Nanobody design against a Legionella DUF2795 domain-containing protein

The target was a DUF2795 domain-containing protein from Legionella, possibly a single domain of it.

Target sequence: MSRSQDINPIEVQKYLKGINFPASKQNIIDCAKKNGAPSEVVDTIKNIKEEQFSSPTDISKHINKH

Starting nanobody, numbered sequentially along the chain: QVQLQESGGGLVQAGGSLRLSCAASGSLSSDALMTWYRQAPGKQREWVATMFGDGGTQYASSVEGRFTLSRDNAKNTVYLQMNSLKPEDTAVYYCNLFQDRIEYWGQGTQVTVSS

Predicted complex (target, then binder):
Amino acid sequence: MSRSQDINPIEVQKYLKGINFPASKQNIIDCAKKNGAPSEVVDTIKNIKEEQFSSPTDISKHINKH
Amino acid sequence: QVQLQESGGGLVQAGGSLRLSCAASGSLSSDALMTWYRQAPGKQREWVATMFGDGGTQYASSVEGRFTLSRDNAKNTVYLQMNSLKPEDTAVYYCNLFQDRIEYWGQGTQVTVSS
């Protein structure tokens, strides 16, 4: 992975195995770290404006949005 | 531009089954997310289940074990098999596609589960 802004949303979803919804951004970050996500993935999640997510699709919609 | 058409809703007794279909008017990409949401009267829309482009699935805890997603790639259609239906499953069910950064919604299909 060369840049956090270029992360494919599907690649982020791979690190979210076991996540429950609704979920906070911090829940998503913690889940990603537990599943071994590299810093680029974690930074991508941190950059999402939304603080609450109701579905896997909801996460993907907002990845790489500024 | 993709259009989504839900079908398969109806009235069923508690304990019964229904299969919902969501047919897309165009090809689904390998990165497509197909999601079912539902909305009961007076409640917020809630997530039911999602199928990822690789065929993986996730379910809300309230439906896991009772609802199953499948798809027919030749027909660009995703199915939601709903078994062991309960009155609390009564809602309008909406199909959602997220593909190529664009979100598409169907018009919804009513599912009513009588006690």
């Amino acid at each position: 992975m060369s840049r956090s802004q270029d992360i494919n949303p599907i690649e982020v979803q791979k690190y979210l195995k076991g996540i429950n919804f609704p979920a906070s951004k911090q829940n998503i970050i913690d889940c990603a770290k537990k599943n071994g996500a590299p810093s680029e993935v974690v930074d991508t999640i941190k950059n999402i404006k939304e603080e609450q997510f109701s579905s896997p699709t909801d996460i993907s919609k907002h990845i790489n949005k500024h | 531009q993709v259009q989504l058409q839900e079908s398969g809703g109806g009235l069923v007794q508690a304990g019964g089954s229904l299969r919902l279909s969501c047919a897309a008017s165009g090809s689904l990409s390998s990165d497509a997310l197909m999601t079912w949401y539902r909305q009961a009267p007076g409640k917020q829309r809630e997530w039911v289940a999602t199928m990822f482009g690789d065929g993986g699935t996730q379910y809300a805890s309230s439906v896991e074990g009772r609802f199953t997603l499948s798809r027919d790639n030749a027909k660009n259609t995703v199915y939601l098999q709903m078994n062991s239906l309960k009155p609390e499953d009564t809602a309008v069910y909406y199909c959602n596609l997220f593909q190529d950064r664009i979100e598409y919604w169907g018009q919804g299909t009513q599912v009513t589960v009588s006690s």

All structures and binding outcomes were computed predictions, not measurements.

The first step mutated the nanobody's glutamine 58 to tyrosine and arginine 101 to methionine, after which predicted affinity was lower than for the starting design, the initial baseline. In CDR2, Gln58 had only grazed the target, whereas Tyr58 hydrogen-bonded to the backbone of target Gln13 and Leu16 and rested against Lys17 and Pro56. In CDR3, Met101 could not reproduce the arginine's hydrogen bonds to the backbone of target Ser60, Lys61 and Ile63. Either mutation could have been responsible, and neither was kept.

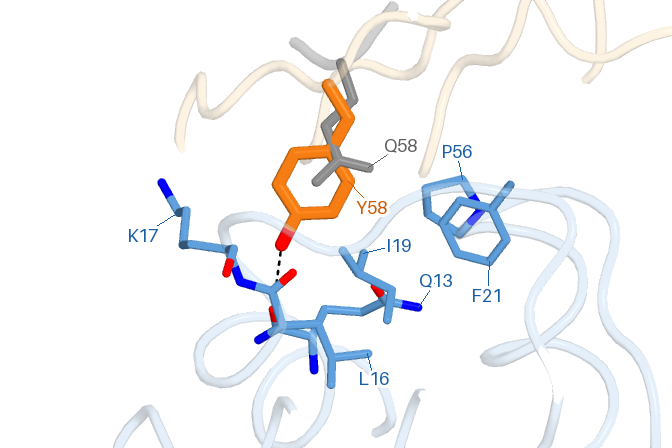
Glutamine 58 to tyrosine near target Gln13, Leu16, Lys17 and Pro56, with the old side chain gray, the new one orange and target residues blue. These views use one predicted model apiece and draw its polar contacts as dashes; the text goes by what most predictions agree on, which may be fewer bonds.

The effect of aspartate 31 to serine with phenylalanine 98 to methionine was predicted to be weaker binding. Ser31, in CDR1, gave up the aspartate's contact with target Ile10. Met98, in CDR3, kept target Thr57 and Lys61 but not Ser60. Binder Arg101 and Glu103 also lost some contact, although framework Ser61 gained a hydrogen bond to target Asn20. A flexible chain may have been a poor substitute for the ring, but the mutations were not separated.

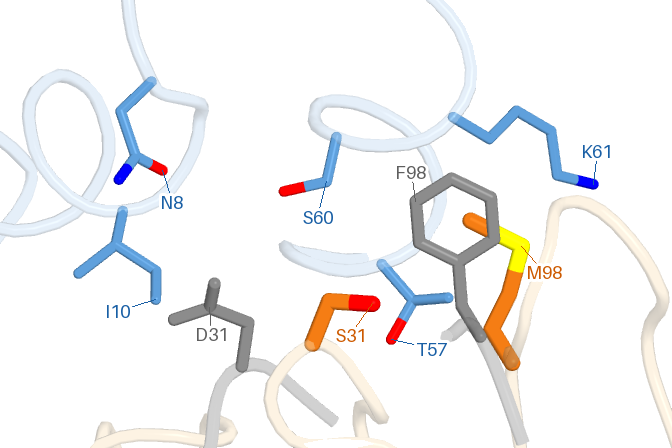
Phenylalanine 98 to methionine and aspartate 31 to serine, with target Ile10, Thr57, Ser60 and Lys61.

With aspartate 31 to threonine and glutamate 103 to phenylalanine, modelled binding was far worse. The variant could not be placed reliably on the target, so its contacts were unknown. Glu103, in CDR3, had formed a salt bridge with target Lys61, and losing that charge pair plausibly contributed.

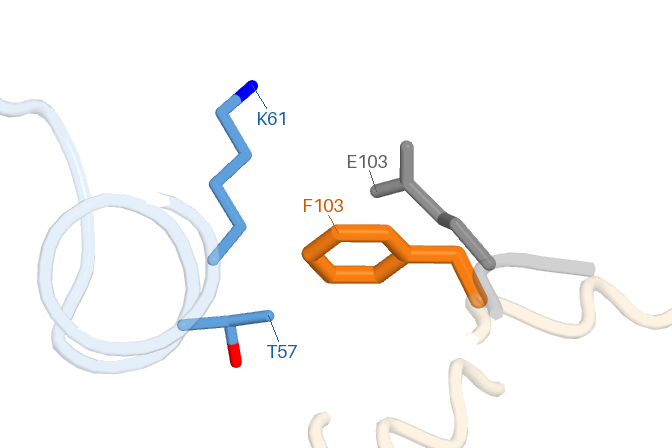
Glutamate 103 to phenylalanine, with target Thr57 and Lys61.

For glutamine 58 to aspartate with phenylalanine 98 to valine, predicted affinity fell sharply, again without a dependable binding position. Aspartate brought a charge to a position facing the nonpolar target residues Leu16, Ile19, Phe21 and Pro56. Valine offered much less surface than the ring that had covered target Thr57, Ser60 and Lys61. Either could have hurt.

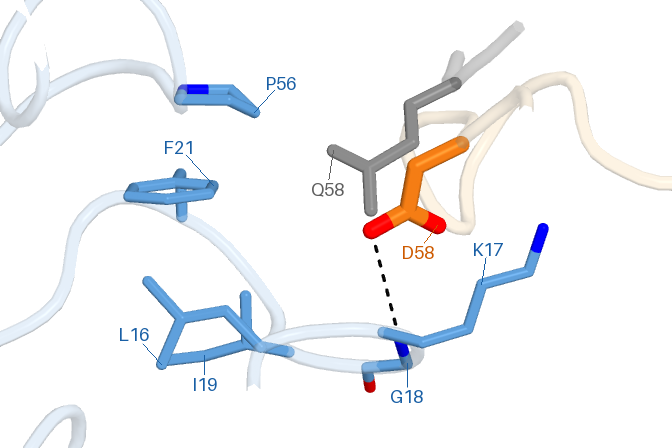
Glutamine 58 to aspartate, with target Leu16, Ile19, Phe21 and Pro56.

For threonine 35 to arginine alone, the computed change in binding was a large decrease. Thr35, in CDR1, had hydrogen-bonded to target Thr57, and the variant had no trustworthy bound arrangement. A long, charged side chain probably could not fit where the small hydroxyl-bearing one had met the target.

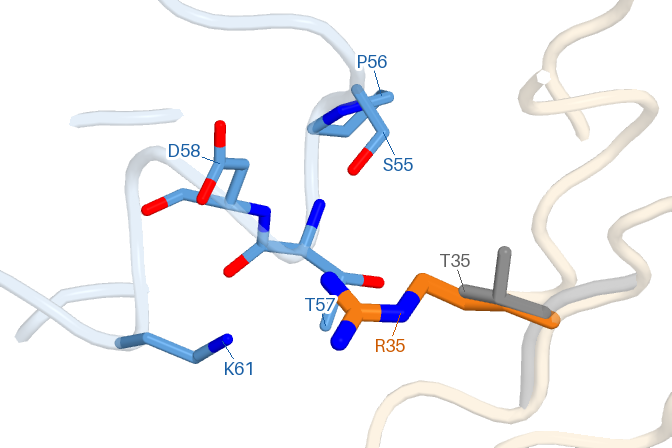
Threonine 35 to arginine, laid onto the earlier design's pose, with target Ser55, Pro56, Thr57 and Asp58.

The phenylalanine 52 to glutamine variant was predicted to associate about as readily as the baseline. Phe52, in CDR2, had lain against target Gln13 and Pro56, and glutamine retained only Gln13. The ring's contact with the proline therefore seemed dispensable in this design. The mutation was not carried forward.

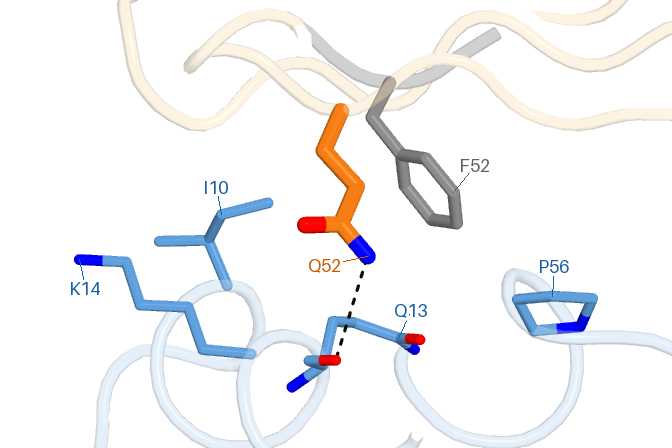
Phenylalanine 52 to glutamine, with target Ile10, Gln13, Lys14 and Pro56.

After phenylalanine 98 to glutamate and arginine 101 to tryptophan, expected affinity was much lower, and the modelled complex was too uncertain to show new contacts. The pair replaced a nonpolar ring with a charge and exchanged the arginine that bonded to the target backbone for a bulky aromatic. Proximity to target Lys61 was apparently not enough to make an acid at binder position 98 pay off in this combination.

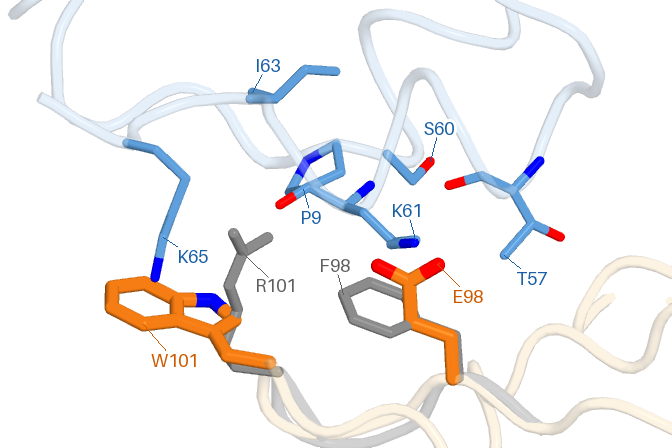
Arginine 101 to tryptophan and phenylalanine 98 to glutamate, laid onto the earlier design's pose, with target Thr57, Ser60, Lys61 and Ile63.

Aspartate 31 to proline with leucine 33 to phenylalanine was predicted to make binding neither stronger nor weaker. In CDR1, Leu33 had contacted only target Thr57, while Phe33 also reached Pro9, Ile10, Gln13 and Ser60. However, Pro31 only brushed target Ile10, binder Thr50 lost its packing against target Pro56, and Arg101 lost its bond to target Ser60. Gains and losses may have cancelled, and the baseline stayed unchanged.

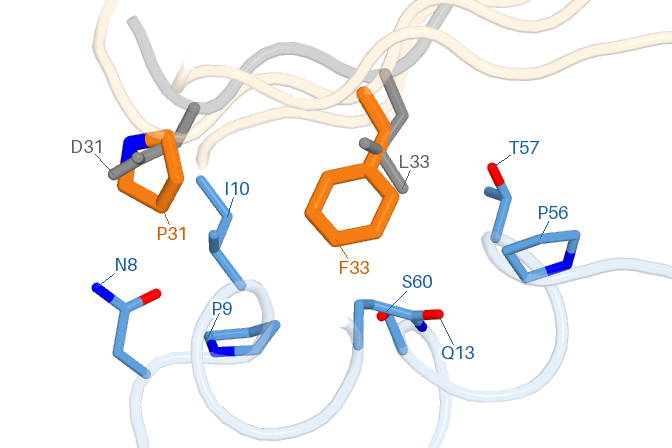
Leucine 33 to phenylalanine and aspartate 31 to proline, with target Pro9, Ile10, Gln13, Thr57 and Ser60.

With glutamate 103 to tyrosine alone, predicted binding was worse. No reliable placement emerged, but this step isolated the position. Tyrosine is polar yet uncharged and cannot form the salt bridge with target Lys61, which suggested that the negative charge mattered.

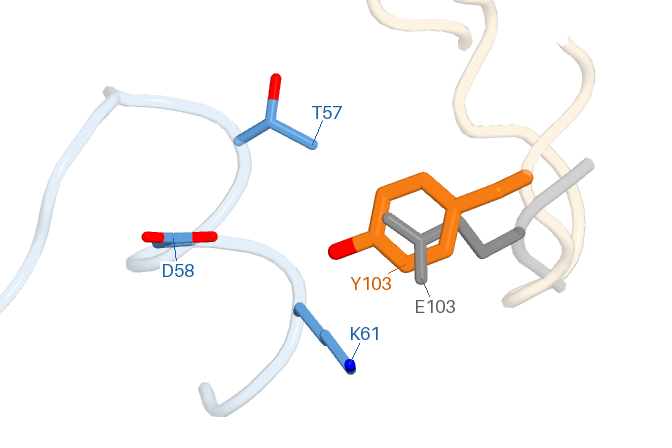
Glutamate 103 to tyrosine, with target Thr57, Asp58 and Lys61.

For phenylalanine 98 to asparagine with arginine 101 to aspartate, computed affinity fell steeply and the binding position was unresolved. Both the ring over target Thr57 and Lys61 and the arginine's hydrogen-bond donors were gone. Every replacement of Phe98 so far had been nonaromatic and had fared poorly, though always alongside another mutation.

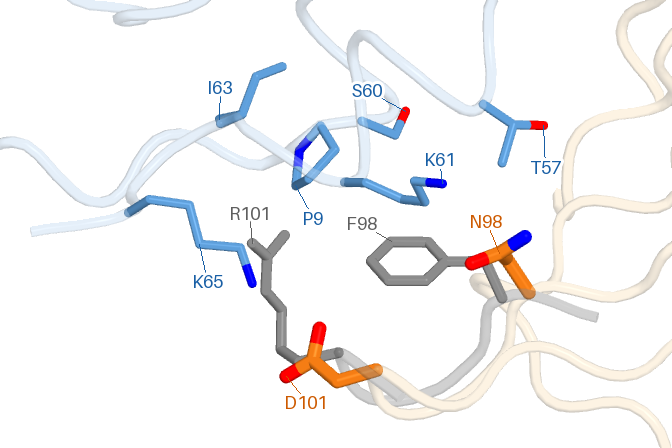
Phenylalanine 98 to asparagine and arginine 101 to aspartate, with target Thr57, Ser60, Lys61 and Ile63.

The modelled change for arginine 101 to isoleucine with glutamate 103 to glutamine was a decrease in binding, with no convincing bound structure. Isoleucine's side chain cannot hydrogen-bond to the target backbone, and glutamine keeps glutamate's shape without the charge that paired with target Lys61. The result fitted a need for that charge but did not isolate it.

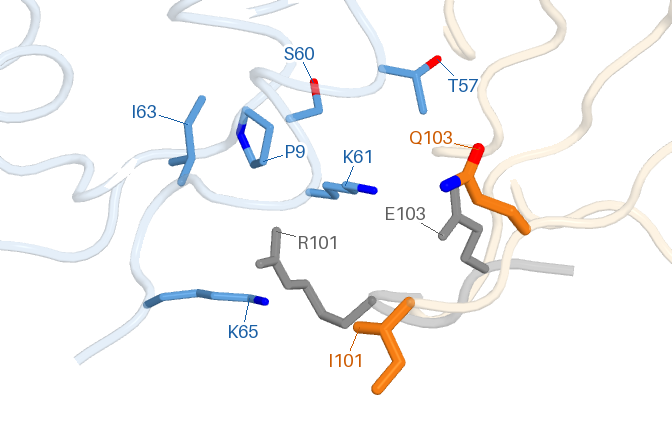
Arginine 101 to isoleucine and glutamate 103 to glutamine, with target Ser60, Lys61 and Ile63.

The variant with leucine 33 to isoleucine and glutamine 58 to methionine was predicted to associate more readily than the baseline. Ile33 contacted target Thr57 just as leucine had. Met58 settled against target Pro56, which glutamine had only skimmed, while Arg101 lost its bond to target Ser60. A flexible, nonpolar side chain plausibly suited the surface around the proline, although neither mutation was tested alone. Both entered the new baseline.

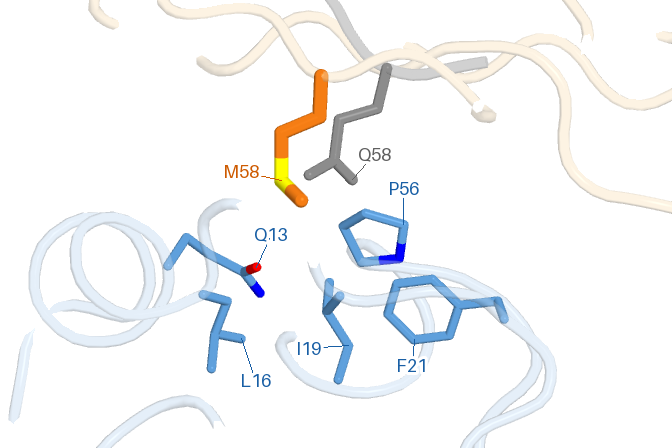
Glutamine 58 to methionine, with target Leu16, Ile19, Phe21 and Pro56.

After isoleucine 33 to histidine and arginine 101 to asparagine, predicted affinity was higher. His33 kept target Thr57, added packing against Ile10 and Ser60, and hydrogen-bonded to Ser60. A ring that also carries polar nitrogens may have suited this mixed surface. Asn101 made no lasting contact, and binder Thr50 loosened from target Pro56. The arginine's remaining backbone bonds were thus dispensable, at least alongside His33. This variant became the baseline.

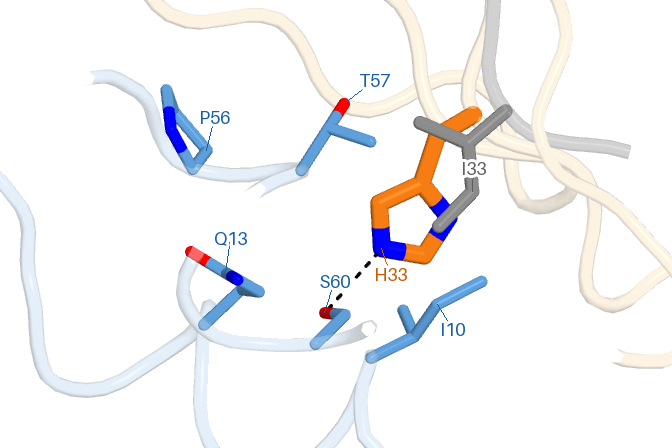
Isoleucine 33 to histidine, with target Ile10, Thr57 and Ser60.

The effect of glutamate 103 to asparagine was predicted to be weaker binding. The shorter, neutral side chain lost the salt bridge and made only glancing contact with target Thr57 and Lys61. As with tyrosine, the missing charge was the simplest explanation, and Glu103 stayed.

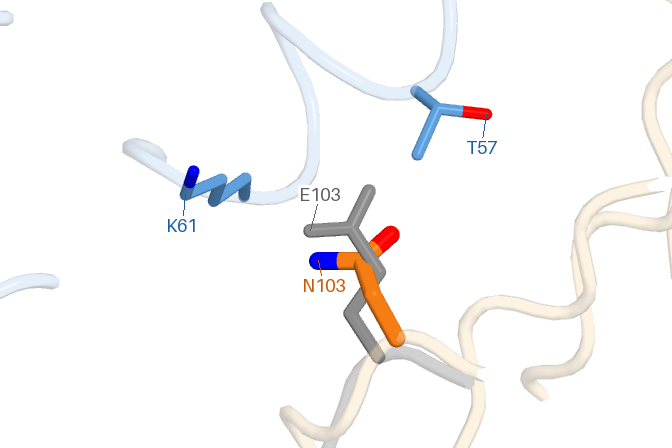
Glutamate 103 to asparagine, with target Thr57 and Lys61.

With phenylalanine 98 to tryptophan, modelled binding was better. Trp98 lay against target Thr57 and Lys61 but no longer Ser60, and Glu103 kept its salt bridge while losing its packing against Lys61. These contacts did not explain the gain, though a broader ring may have covered the threonine and the lysine's hydrocarbon stem more fully. Trp98 joined the baseline.

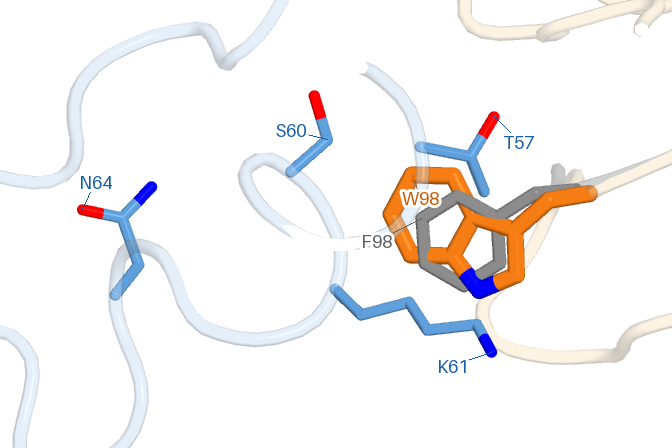
Phenylalanine 98 to tryptophan, with target Thr57, Ser60, Lys61 and Asn64.

For threonine 50 to phenylalanine, expected affinity fell. Thr50, in CDR2, had been in only light contact with target Pro56 and Thr57, and the new ring pressed against Gln13 and Pro56. However, binder Phe52 shifted from target Pro56 toward Lys14, and binder Asp54 lost a salt bridge that it made with Lys14 in the baseline. The added bulk probably disturbed its neighbors, and the mutation was dropped.

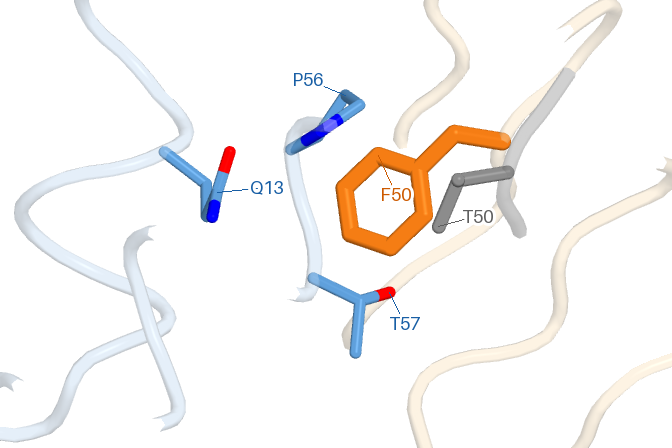
Threonine 50 to phenylalanine, with target Gln13, Pro56 and Thr57.

For aspartate 31 to glycine with glycine 53 to leucine, the predicted change in binding was a decrease. Both original residues had just brushed target Ile10, and neither replacement held any contact. His33 also lost target Ile10, and the salt bridge between Asp54 and target Lys14 disappeared again. Adding a glycine to CDR1 or removing one from CDR2 could have reshaped the loops. Neither mutation was kept.

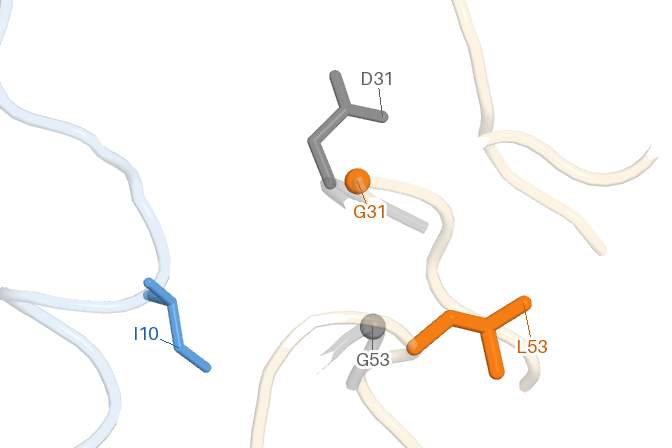
Aspartate 31 to glycine and glycine 53 to leucine, with target Ile10.

The best design overall carried leucine 33 to histidine, glutamine 58 to methionine, phenylalanine 98 to tryptophan and arginine 101 to asparagine. It was predicted to bind far better than the start, with a confidently modelled interface.

Final nanobody: QVQLQESGGGLVQAGGSLRLSCAASGSLSSDAHMTWYRQAPGKQREWVATMFGDGGTMYASSVEGRFTLSRDNAKNTVYLQMNSLKPEDTAVYYCNLWQDNIEYWGQGTQVTVSS

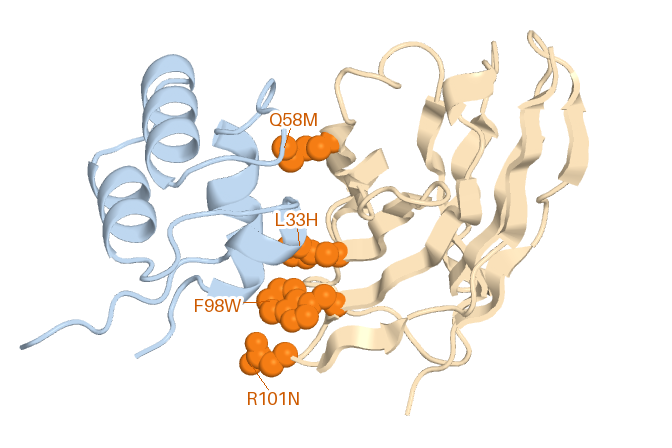
The final complex, with the target pale blue, the binder pale orange and side chains that differ from the start as orange spheres.

The predictions favored a binder that covered the target's Ser55 to Lys61 stretch with rings and nonpolar side chains. Trp98 lay over target Thr57 and Lys61, His33 combined packing with a hydrogen bond to target Ser60, and Met58 met target Leu16 and Pro56. Framework Trp47 covered target Phe21, Ser55 and Pro56, while Phe52 contacted target Ile10, Gln13 and Pro56, though glutamine had served about as well there earlier.

Polar partners completed the interface. The predictions favored a small residue at binder position 35, where threonine bonded to target Thr57, and an acid at 103 for target Lys61. Asp54 paired with target Lys14, Tyr37 bonded to target Ser55, binder Thr57 made a backbone hydrogen bond with target Lys17, and binder Ser61 bonded to target Asn20, although none of these positions was mutated.

The predictions argued against neutralizing Glu103 or adding bulk at binder positions 35 and 50. Less firmly, because the mutations came in pairs, they also disfavored nonaromatic residues at 98, an acid at 58 and loop changes that cost the salt bridge to target Lys14.